# Designing a minibinder for a type II dehydroquinate dehydratase

The target is type II 3-dehydroquinate dehydratase from Luteimonas, an enzyme of the shikimate pathway. The site comprises an exposed strand edge, its flanking loops and a neighbouring helical surface.

Target sequence, possibly a single domain: MSIVMIRMSEPQAATQYDASLLPGILEALHARAARAGRTLCRYQCADERELLDRLAHLADDRAEIVLLDPGAYSQSKASLRDALARLKVPYIEVHDDFVGQQEPVIAPPVGPMLAVVNGYGAQSYTAALSIALENIGCAECENNYHVGT

Starting binder, 92 residues: EHPFDPEERARFLYRLLRELQKELGSTHRIIITFYGGNMFIWINNNGSRYFYPLEEVIKELEAAKDREERRKLIRKLAEEIREDFRRRRAHN

Predicted complex (target, then binder):
Amino acid sequence: MSIVMIRMSEPQAATQYDASLLPGILEALHARAARAGRTLCRYQCADERELLDRLAHLADDRAEIVLLDPGAYSQSKASLRDALARLKVPYIEVHDDFVGQQEPVIAPPVGPMLAVVNGYGAQSYTAALSIALENIGCAECENNYHVGT
Amino acid sequence: EHPFDPEERARFLYRLLRELQKELGSTHRIIITFYGGNMFIWINNNGSRYFYPLEEVIKELEAAKDREERRKLIRKLAEEIREDFRRRRAHN
């Protein structure tokens, strides 16, 4: 069972560094998921085609939830919206934007969008992971509680 | 006295949002939005969309002394949201 994190590269920023996910932050994200018994699967997508392909193969990772950083693709085309509408697991939209310069979010919301976390830098990812783990824990609790009745 | 880090604040607010979603049922889709220290609810009901700031309500929820008081506040918020949708539909 896994948490799948998908990050889009900015078309213009594909040659620039991404300081939000320094190795220490990535290590902390993996460790936090592991303490909950989950694997964090990370993917970097260079374009919409790679994004759509990753979304179509979430079952290969046994994904329970997706953390999606769509970057500039937040103003997505119909094919991305259709793919998100078909997701069988929730997703959280994540932006590491600095406060005051915020990327547009996917609007209107589509498919099983659970939350948007924007403007905390690297902490957008740690906060999104916390929401994801809480969602997974709540779903497990509901299933166990209702099974015997 | 206890500063919340963004991670703990997100978990706390998500749990409360889930309770609010239960009170509103399936006719209102709630998406919690965090923008650099601010919190909003994006609420969708049959194509109608509203942006609802929660800052004052969050202060009340954080100050609530027990779960019973929190539940009452969440019910009150759900009623306010339903009333807002009714007013907006009447203003069509």

Every structure and outcome here comes from computation, and nothing has been measured. Each candidate makes swaps in the binder and is compared with the working design, the best so far.

## Candidate 1

Q: Would arginine in place of Glu7, with tyrosine in place of Arg29 and Phe34, disrupt binding?

A: Yes, severe disruption is predicted. Glu7, on the binder's first helix, forms a salt bridge with target Arg32, which arginine might repel. On its first strand, Arg29 hydrogen-bonds to the target backbone and Phe34 rests against target Val117 and Tyr120. The candidate finds no reliable pose, leaving the cause uncertain.

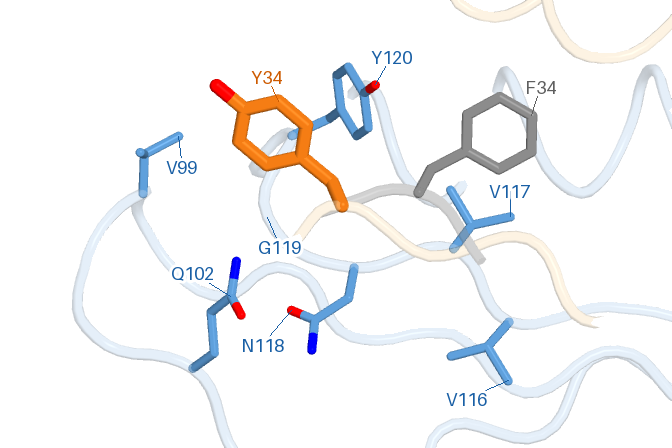
Tyrosine in place of Phe34 near target Val117 and Tyr120, laid onto the earlier pose, with the old side chain gray, the new orange and target residues blue. Dashes in these pictures mark polar contacts in a single prediction; the discussion ignores those that don't recur across predictions.

## Candidate 2

Q: Will asparagine in place of Glu7, threonine in place of Ile31, and lysine in place of Ile32 and Tyr35 strengthen engagement?

A: No, predicted engagement is far weaker. Binder Ile31 lies against target Pro109, Met113 and Ala115, while binder Ile32 pairs its backbone with target Val116. Making this strand so polar may be costly, although no dependable pose shows how.

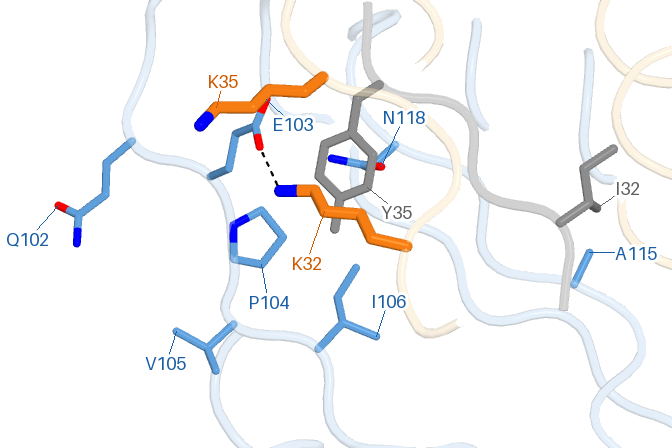
Lysine in place of Tyr35 and Ile32, near target Gln102, Ala115 and Asn118.

## Candidate 3

Q: How do glutamine in place of Arg11, histidine in place of Tyr14 and Phe34, and tyrosine in place of Gly36 affect the bound state?

A: The modelled bound state is greatly destabilised. Binder residues 34 and 36 make backbone hydrogen bonds with target Asn118. A polar ring at 34 or a bulky one at 36 could upset that pairing, but the new arrangement is unresolved.

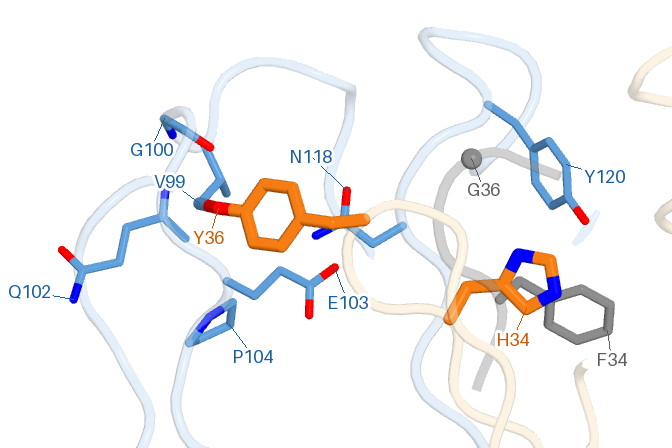
Histidine in place of Phe34 and tyrosine in place of Gly36, near target Asn118 and Tyr120.

## Candidate 4

Q: What affinity change is expected with lysine in place of Pro6, arginine in place of Glu7, glutamine in place of Ala10 and leucine in place of Lys22?

A: A large predicted decrease. Binder Pro6 touches target Tyr120 and Gln123, and Ala10 fits against target Ala127 and Ile131. Long polar side chains may suit this close fit poorly, though the pose is too uncertain to tell.

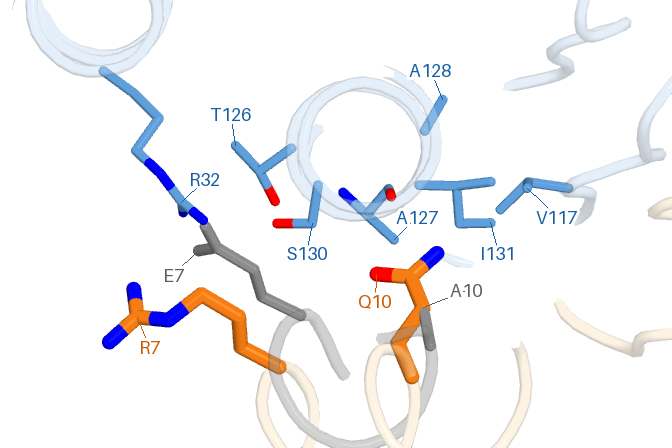
Arginine in place of Glu7 and glutamine in place of Ala10, laid onto the earlier pose near target Arg32, Ala127 and Ile131.

## Candidate 5

Q: Would leucine in place of Tyr14, histidine in place of Arg15 and Arg18, and valine in place of Trp42 disrupt binding?

A: Yes, predicted binding suffers. The binder's arginines form salt bridges with target Glu134 and Glu142, which mostly neutral histidine would struggle to replace. Its Trp42 covers the target loop around Pro109. Without a trustworthy pose, either loss is a plausible cause.

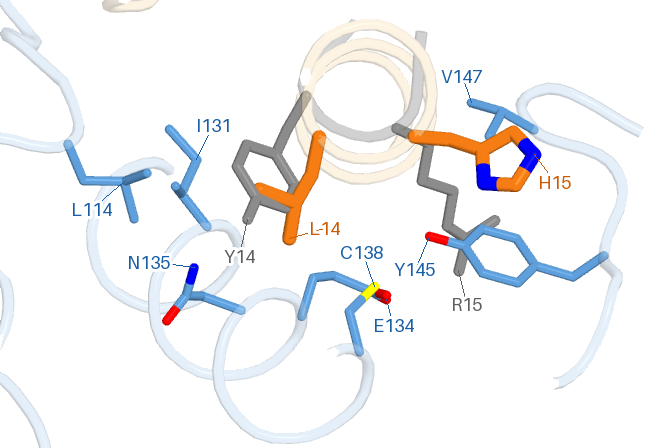
Leucine in place of Tyr14 and histidine in place of Arg15, near target Ile131 and Glu134.

## Candidate 6

Q: Will leucine in place of Ala10, tryptophan in place of Tyr14, asparagine in place of Phe34 and histidine in place of Arg49 strengthen engagement?

A: No, it is predicted to be much weaker. Larger residues at binder positions 10 and 14 may crowd target Ile131, while asparagine offers little nonpolar surface to target Val117. No convincing pose emerges to test either idea.

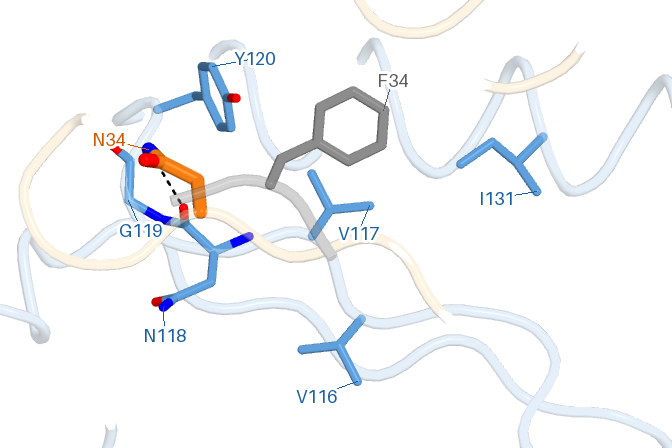
Asparagine in place of Phe34, near target Val117 and Tyr120.

## Candidate 7

Q: How do leucine in place of Pro6 and Tyr14, and threonine in place of Ile31, affect the bound state?

A: Its predicted stability is essentially unaltered. Binder Leu6 reaches target Ala127, but Leu14 loses target Ile131 and the hydrogen bond to Asn135. Binder Thr31 gives up target Pro109 and bonds to the Met113 backbone. Gains and losses may cancel, and the starting binder remains the working design.

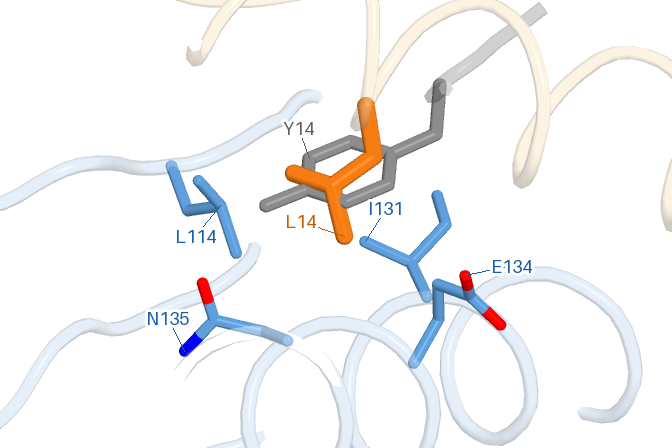
Leucine in place of Tyr14, near target Leu114, Ile131, Glu134 and Asn135.

## Candidate 8

Q: What affinity change is expected with glutamate in place of Tyr14, tryptophan in place of Arg18 and valine in place of Asn38?

A: A decrease is predicted. The binder gains a negative charge near target Glu134 and loses the positive partner of target Glu142. Charge mismatch is a reasonable guess, though the binder cannot be placed with confidence.

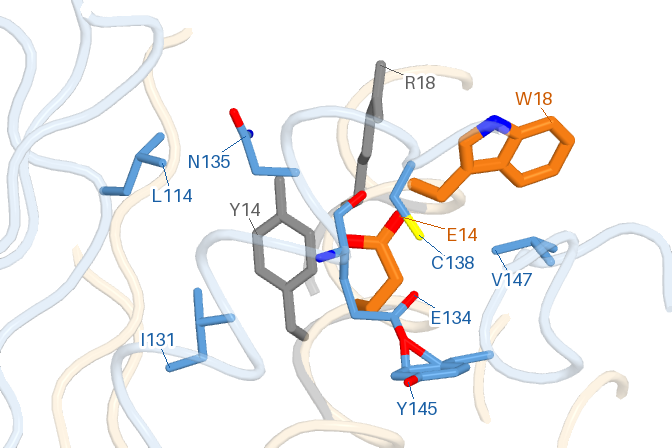
Glutamate in place of Tyr14 and tryptophan in place of Arg18, near target Glu134 and Cys138.

## Candidate 9

Q: Would phenylalanine in place of Tyr14, valine in place of Ile31, glycine in place of Tyr35 and proline in place of Gly37 disrupt binding?

A: No, predicted binding looks undisturbed. Binder Phe14 and Val31 retain their predecessors' packing. The hydrogen bonds from positions 14 and 37 to target Asn135 and Tyr120 disappear, and Gly35 only grazes the target, suggesting these contacts are dispensable. The swaps are not kept.

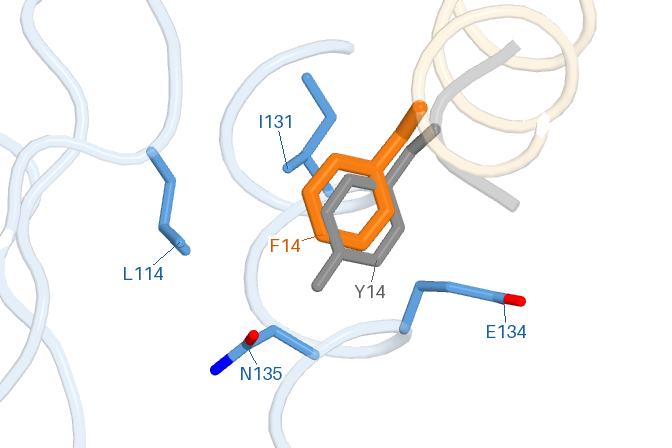
Phenylalanine in place of Tyr14, near target Leu114, Ile131 and Asn135.

## Candidate 10

Q: Will leucine in place of Pro6 strengthen engagement on its own?

A: Yes, stronger engagement is predicted. Binder Leu6 keeps target Tyr120 and Gln123 and adds Ala127, probably burying more nonpolar surface. Elsewhere, binder Arg49 gains a salt bridge to target Glu103, while Arg11 loses its bridge to target Glu134. This becomes the working design.

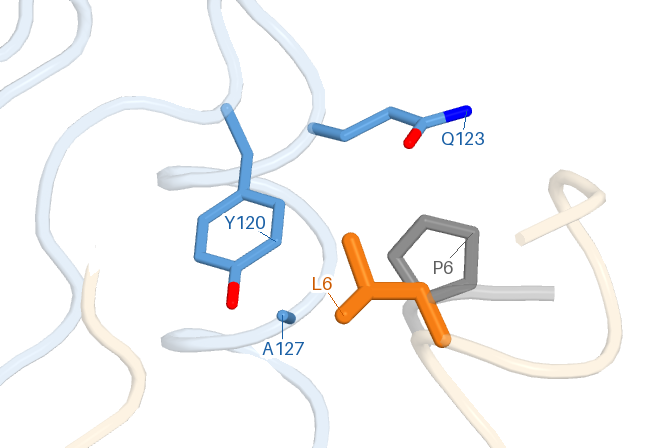
Leucine in place of Pro6, near target Tyr120, Gln123 and Ala127.

## Candidate 11

Q: How does threonine in place of Arg11 affect the bound state?

A: The modelled bound state is about as stable. Binder Arg11 sits near the like charge of target Arg32. Threonine removes that pairing and touches target Glu134, so the repulsion seems to cost little. Arg11 stays.

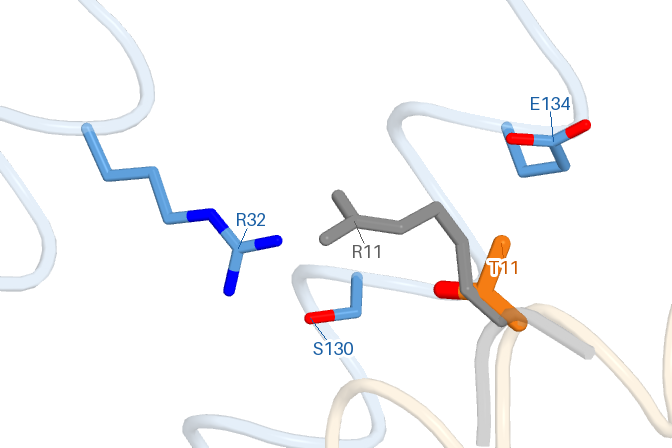
Threonine in place of Arg11, near target Arg32, Ser130 and Glu134.

## Candidate 12

Q: What affinity change is expected with glycine in place of Ala10, glutamine in place of Arg11, and valine in place of Ile32 and Phe40?

A: The prediction is a decrease. Binder positions 10, 32 and 40 lose close packing with target Ile131, Ala115 and Gln102 respectively, and Leu6 slips off target Ala127. Shrinking several side chains together probably loosens the fit.

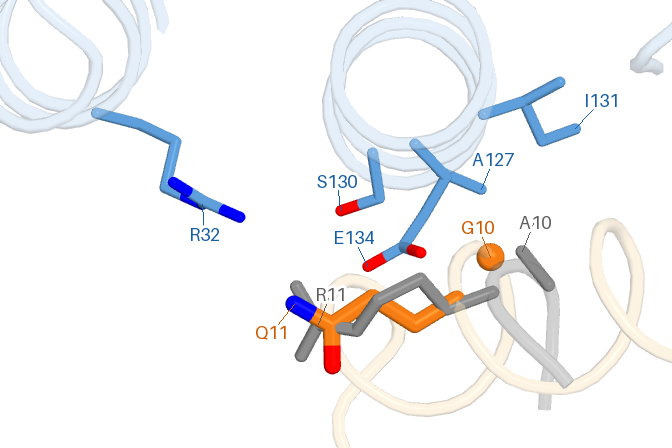
Glutamine in place of Arg11 and glycine in place of Ala10, near target Ser130 and Ile131.

## Candidate 13

Q: Would isoleucine in place of Arg11 disrupt binding?

A: No, binding is predicted to hold steady. Isoleucine escapes the like charge of target Arg32 and leans on target Ser130 and Glu134. These polar neighbours presumably offer a hydrophobic side chain little reward, and the working design stands.

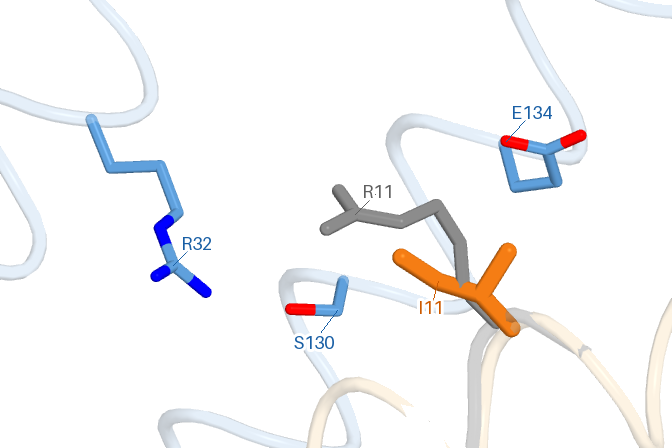
Isoleucine in place of Arg11, near target Arg32, Ser130 and Glu134.

## Candidate 14

Q: Will arginine in place of Tyr14, alanine in place of Asn38 and leucine in place of Phe51 strengthen engagement?

A: No, predicted engagement weakens. Binder Arg14 preserves most of tyrosine's contacts but brings a charge beside target Leu114 and Ile131. Binder Leu51 loses target Glu103, while Ala38 gains a backbone hydrogen bond to target Tyr120. These modest shifts do not clearly explain the decline.

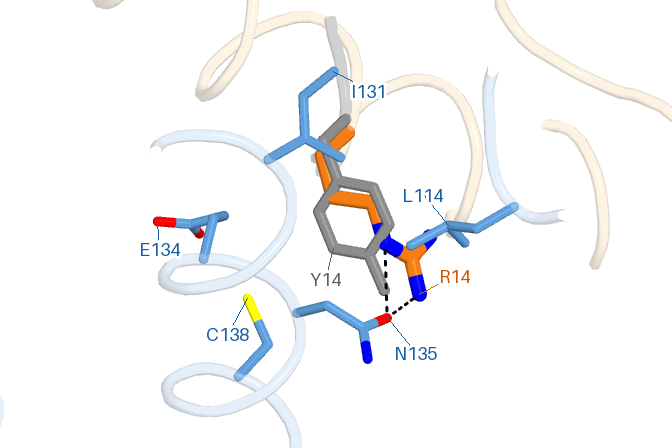
Arginine in place of Tyr14, near target Leu114, Ile131 and Glu134.

## Candidate 15

Q: How do valine in place of Ile31, leucine in place of Ile32 and methionine in place of Phe34 affect the bound state?

A: The modelled bound state is stabilised. Binder Val31 keeps the same partners, and Leu32 extends the backbone pairing to target Leu114. Flexible Met34 retains target Val117 and Tyr120 but leaves Ile131. Longer strand pairing may help, although no swap is isolated. All three join the working design.

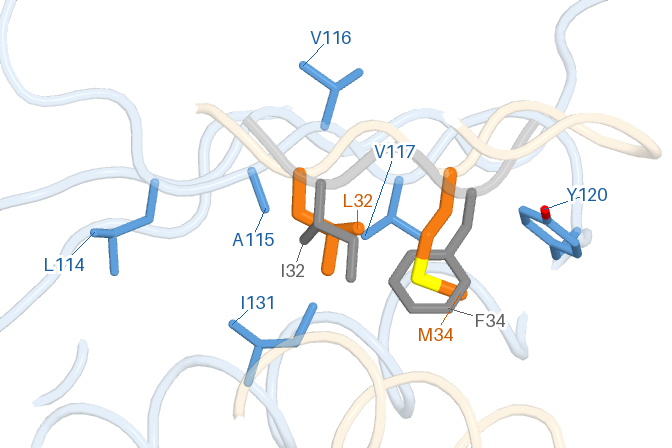
Methionine in place of Phe34 and leucine in place of Ile32, near target Leu114, Val116 and Tyr120.

## Candidate 16

Q: What affinity change is expected with tyrosine in place of Arg18 and Leu32, leucine in place of Met34 and glutamine in place of Tyr35?

A: A steep predicted decrease. Binder position 18 loses its salt bridge to target Glu142. Along the binder's strand, Tyr32 drops the backbone bond to target Leu114, Leu34 leaves target Val117, and Gln35 no longer bonds to target Tyr120. The combined losses probably outweigh the new contacts, including Tyr32 against target Ile131.

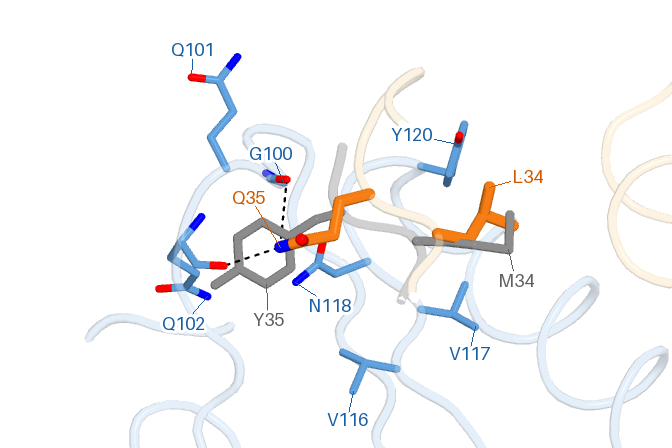
Glutamine in place of Tyr35 and leucine in place of Met34, near target Gln102, Val117 and Asn118.

## Candidate 17

Q: Would isoleucine in place of Glu7, alanine in place of Tyr14, glycine in place of Tyr35 and asparagine in place of Gly36 disrupt binding?

A: No, they enhance predicted binding. Binder Glu7 has only glancing contacts by now, whereas Ile7 packs against target Arg32 and Thr126. Binder Ala14 loses target Asn135 but still touches Ile131 and Glu134, and Gly35 keeps a backbone bond to target Tyr120. Binder Asn36 adds packing and hydrogen bonds at target Gly119 and Tyr120, perhaps securing the strand's end. The credit cannot be divided, and all four swaps are kept.

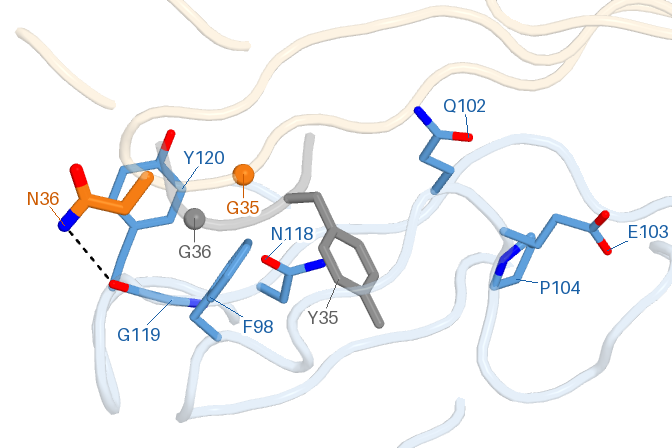
Glycine in place of Tyr35 and asparagine in place of Gly36, near target Asn118, Gly119 and Tyr120.

## The resulting design

Candidate 17 is the overall best, combining its own swaps with those of candidates 10 and 15. Its interface is confidently modelled, and it is predicted to bind far better than the start.

Final sequence: EHPFDLIERARFLARLLRELQKELGSTHRIVLTMGNGNMFIWINNNGSRYFYPLEEVIKELEAAKDREERRKLIRKLAEEIREDFRRRRAHN

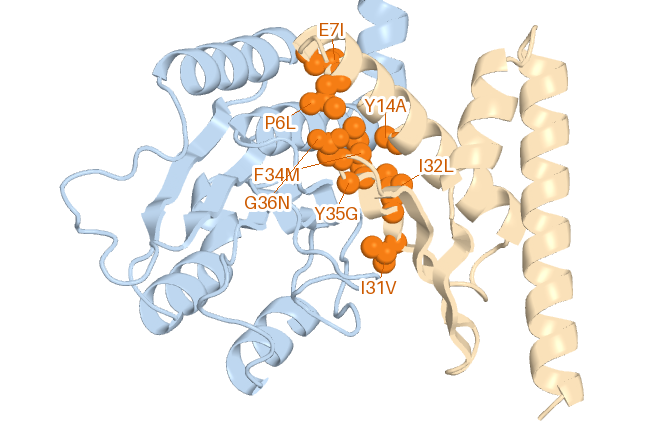
The final complex, with the target pale blue, the binder pale orange and side chains that differ from the start as orange spheres.

## What this target wants

The predictions favor a binder strand that pairs with the backbone of target Leu114, Val116 and Asn118. It carries nonpolar Val31, Leu32 and Met34, and ends with Gly35 and Asn36 bonding to the target loop around Tyr120.

On the binder's helix, they favor leucine at 6, the only gain traced to a single swap. The best design also has hydrophobic Ile7, small Ala10 and Ala14 against target Ala127 and Ile131, and arginines at 15 and 18 facing target Glu134. Position 11 tolerates threonine or isoleucine. Binder Phe40, Trp42 and Phe51 cover the target loop from Gln102 to Pro109.

Changes to avoid, judged only from combined swaps, are polar side chains at binder position 34, arginine at 7, charges at 14, and replacing Ala10 or Arg18.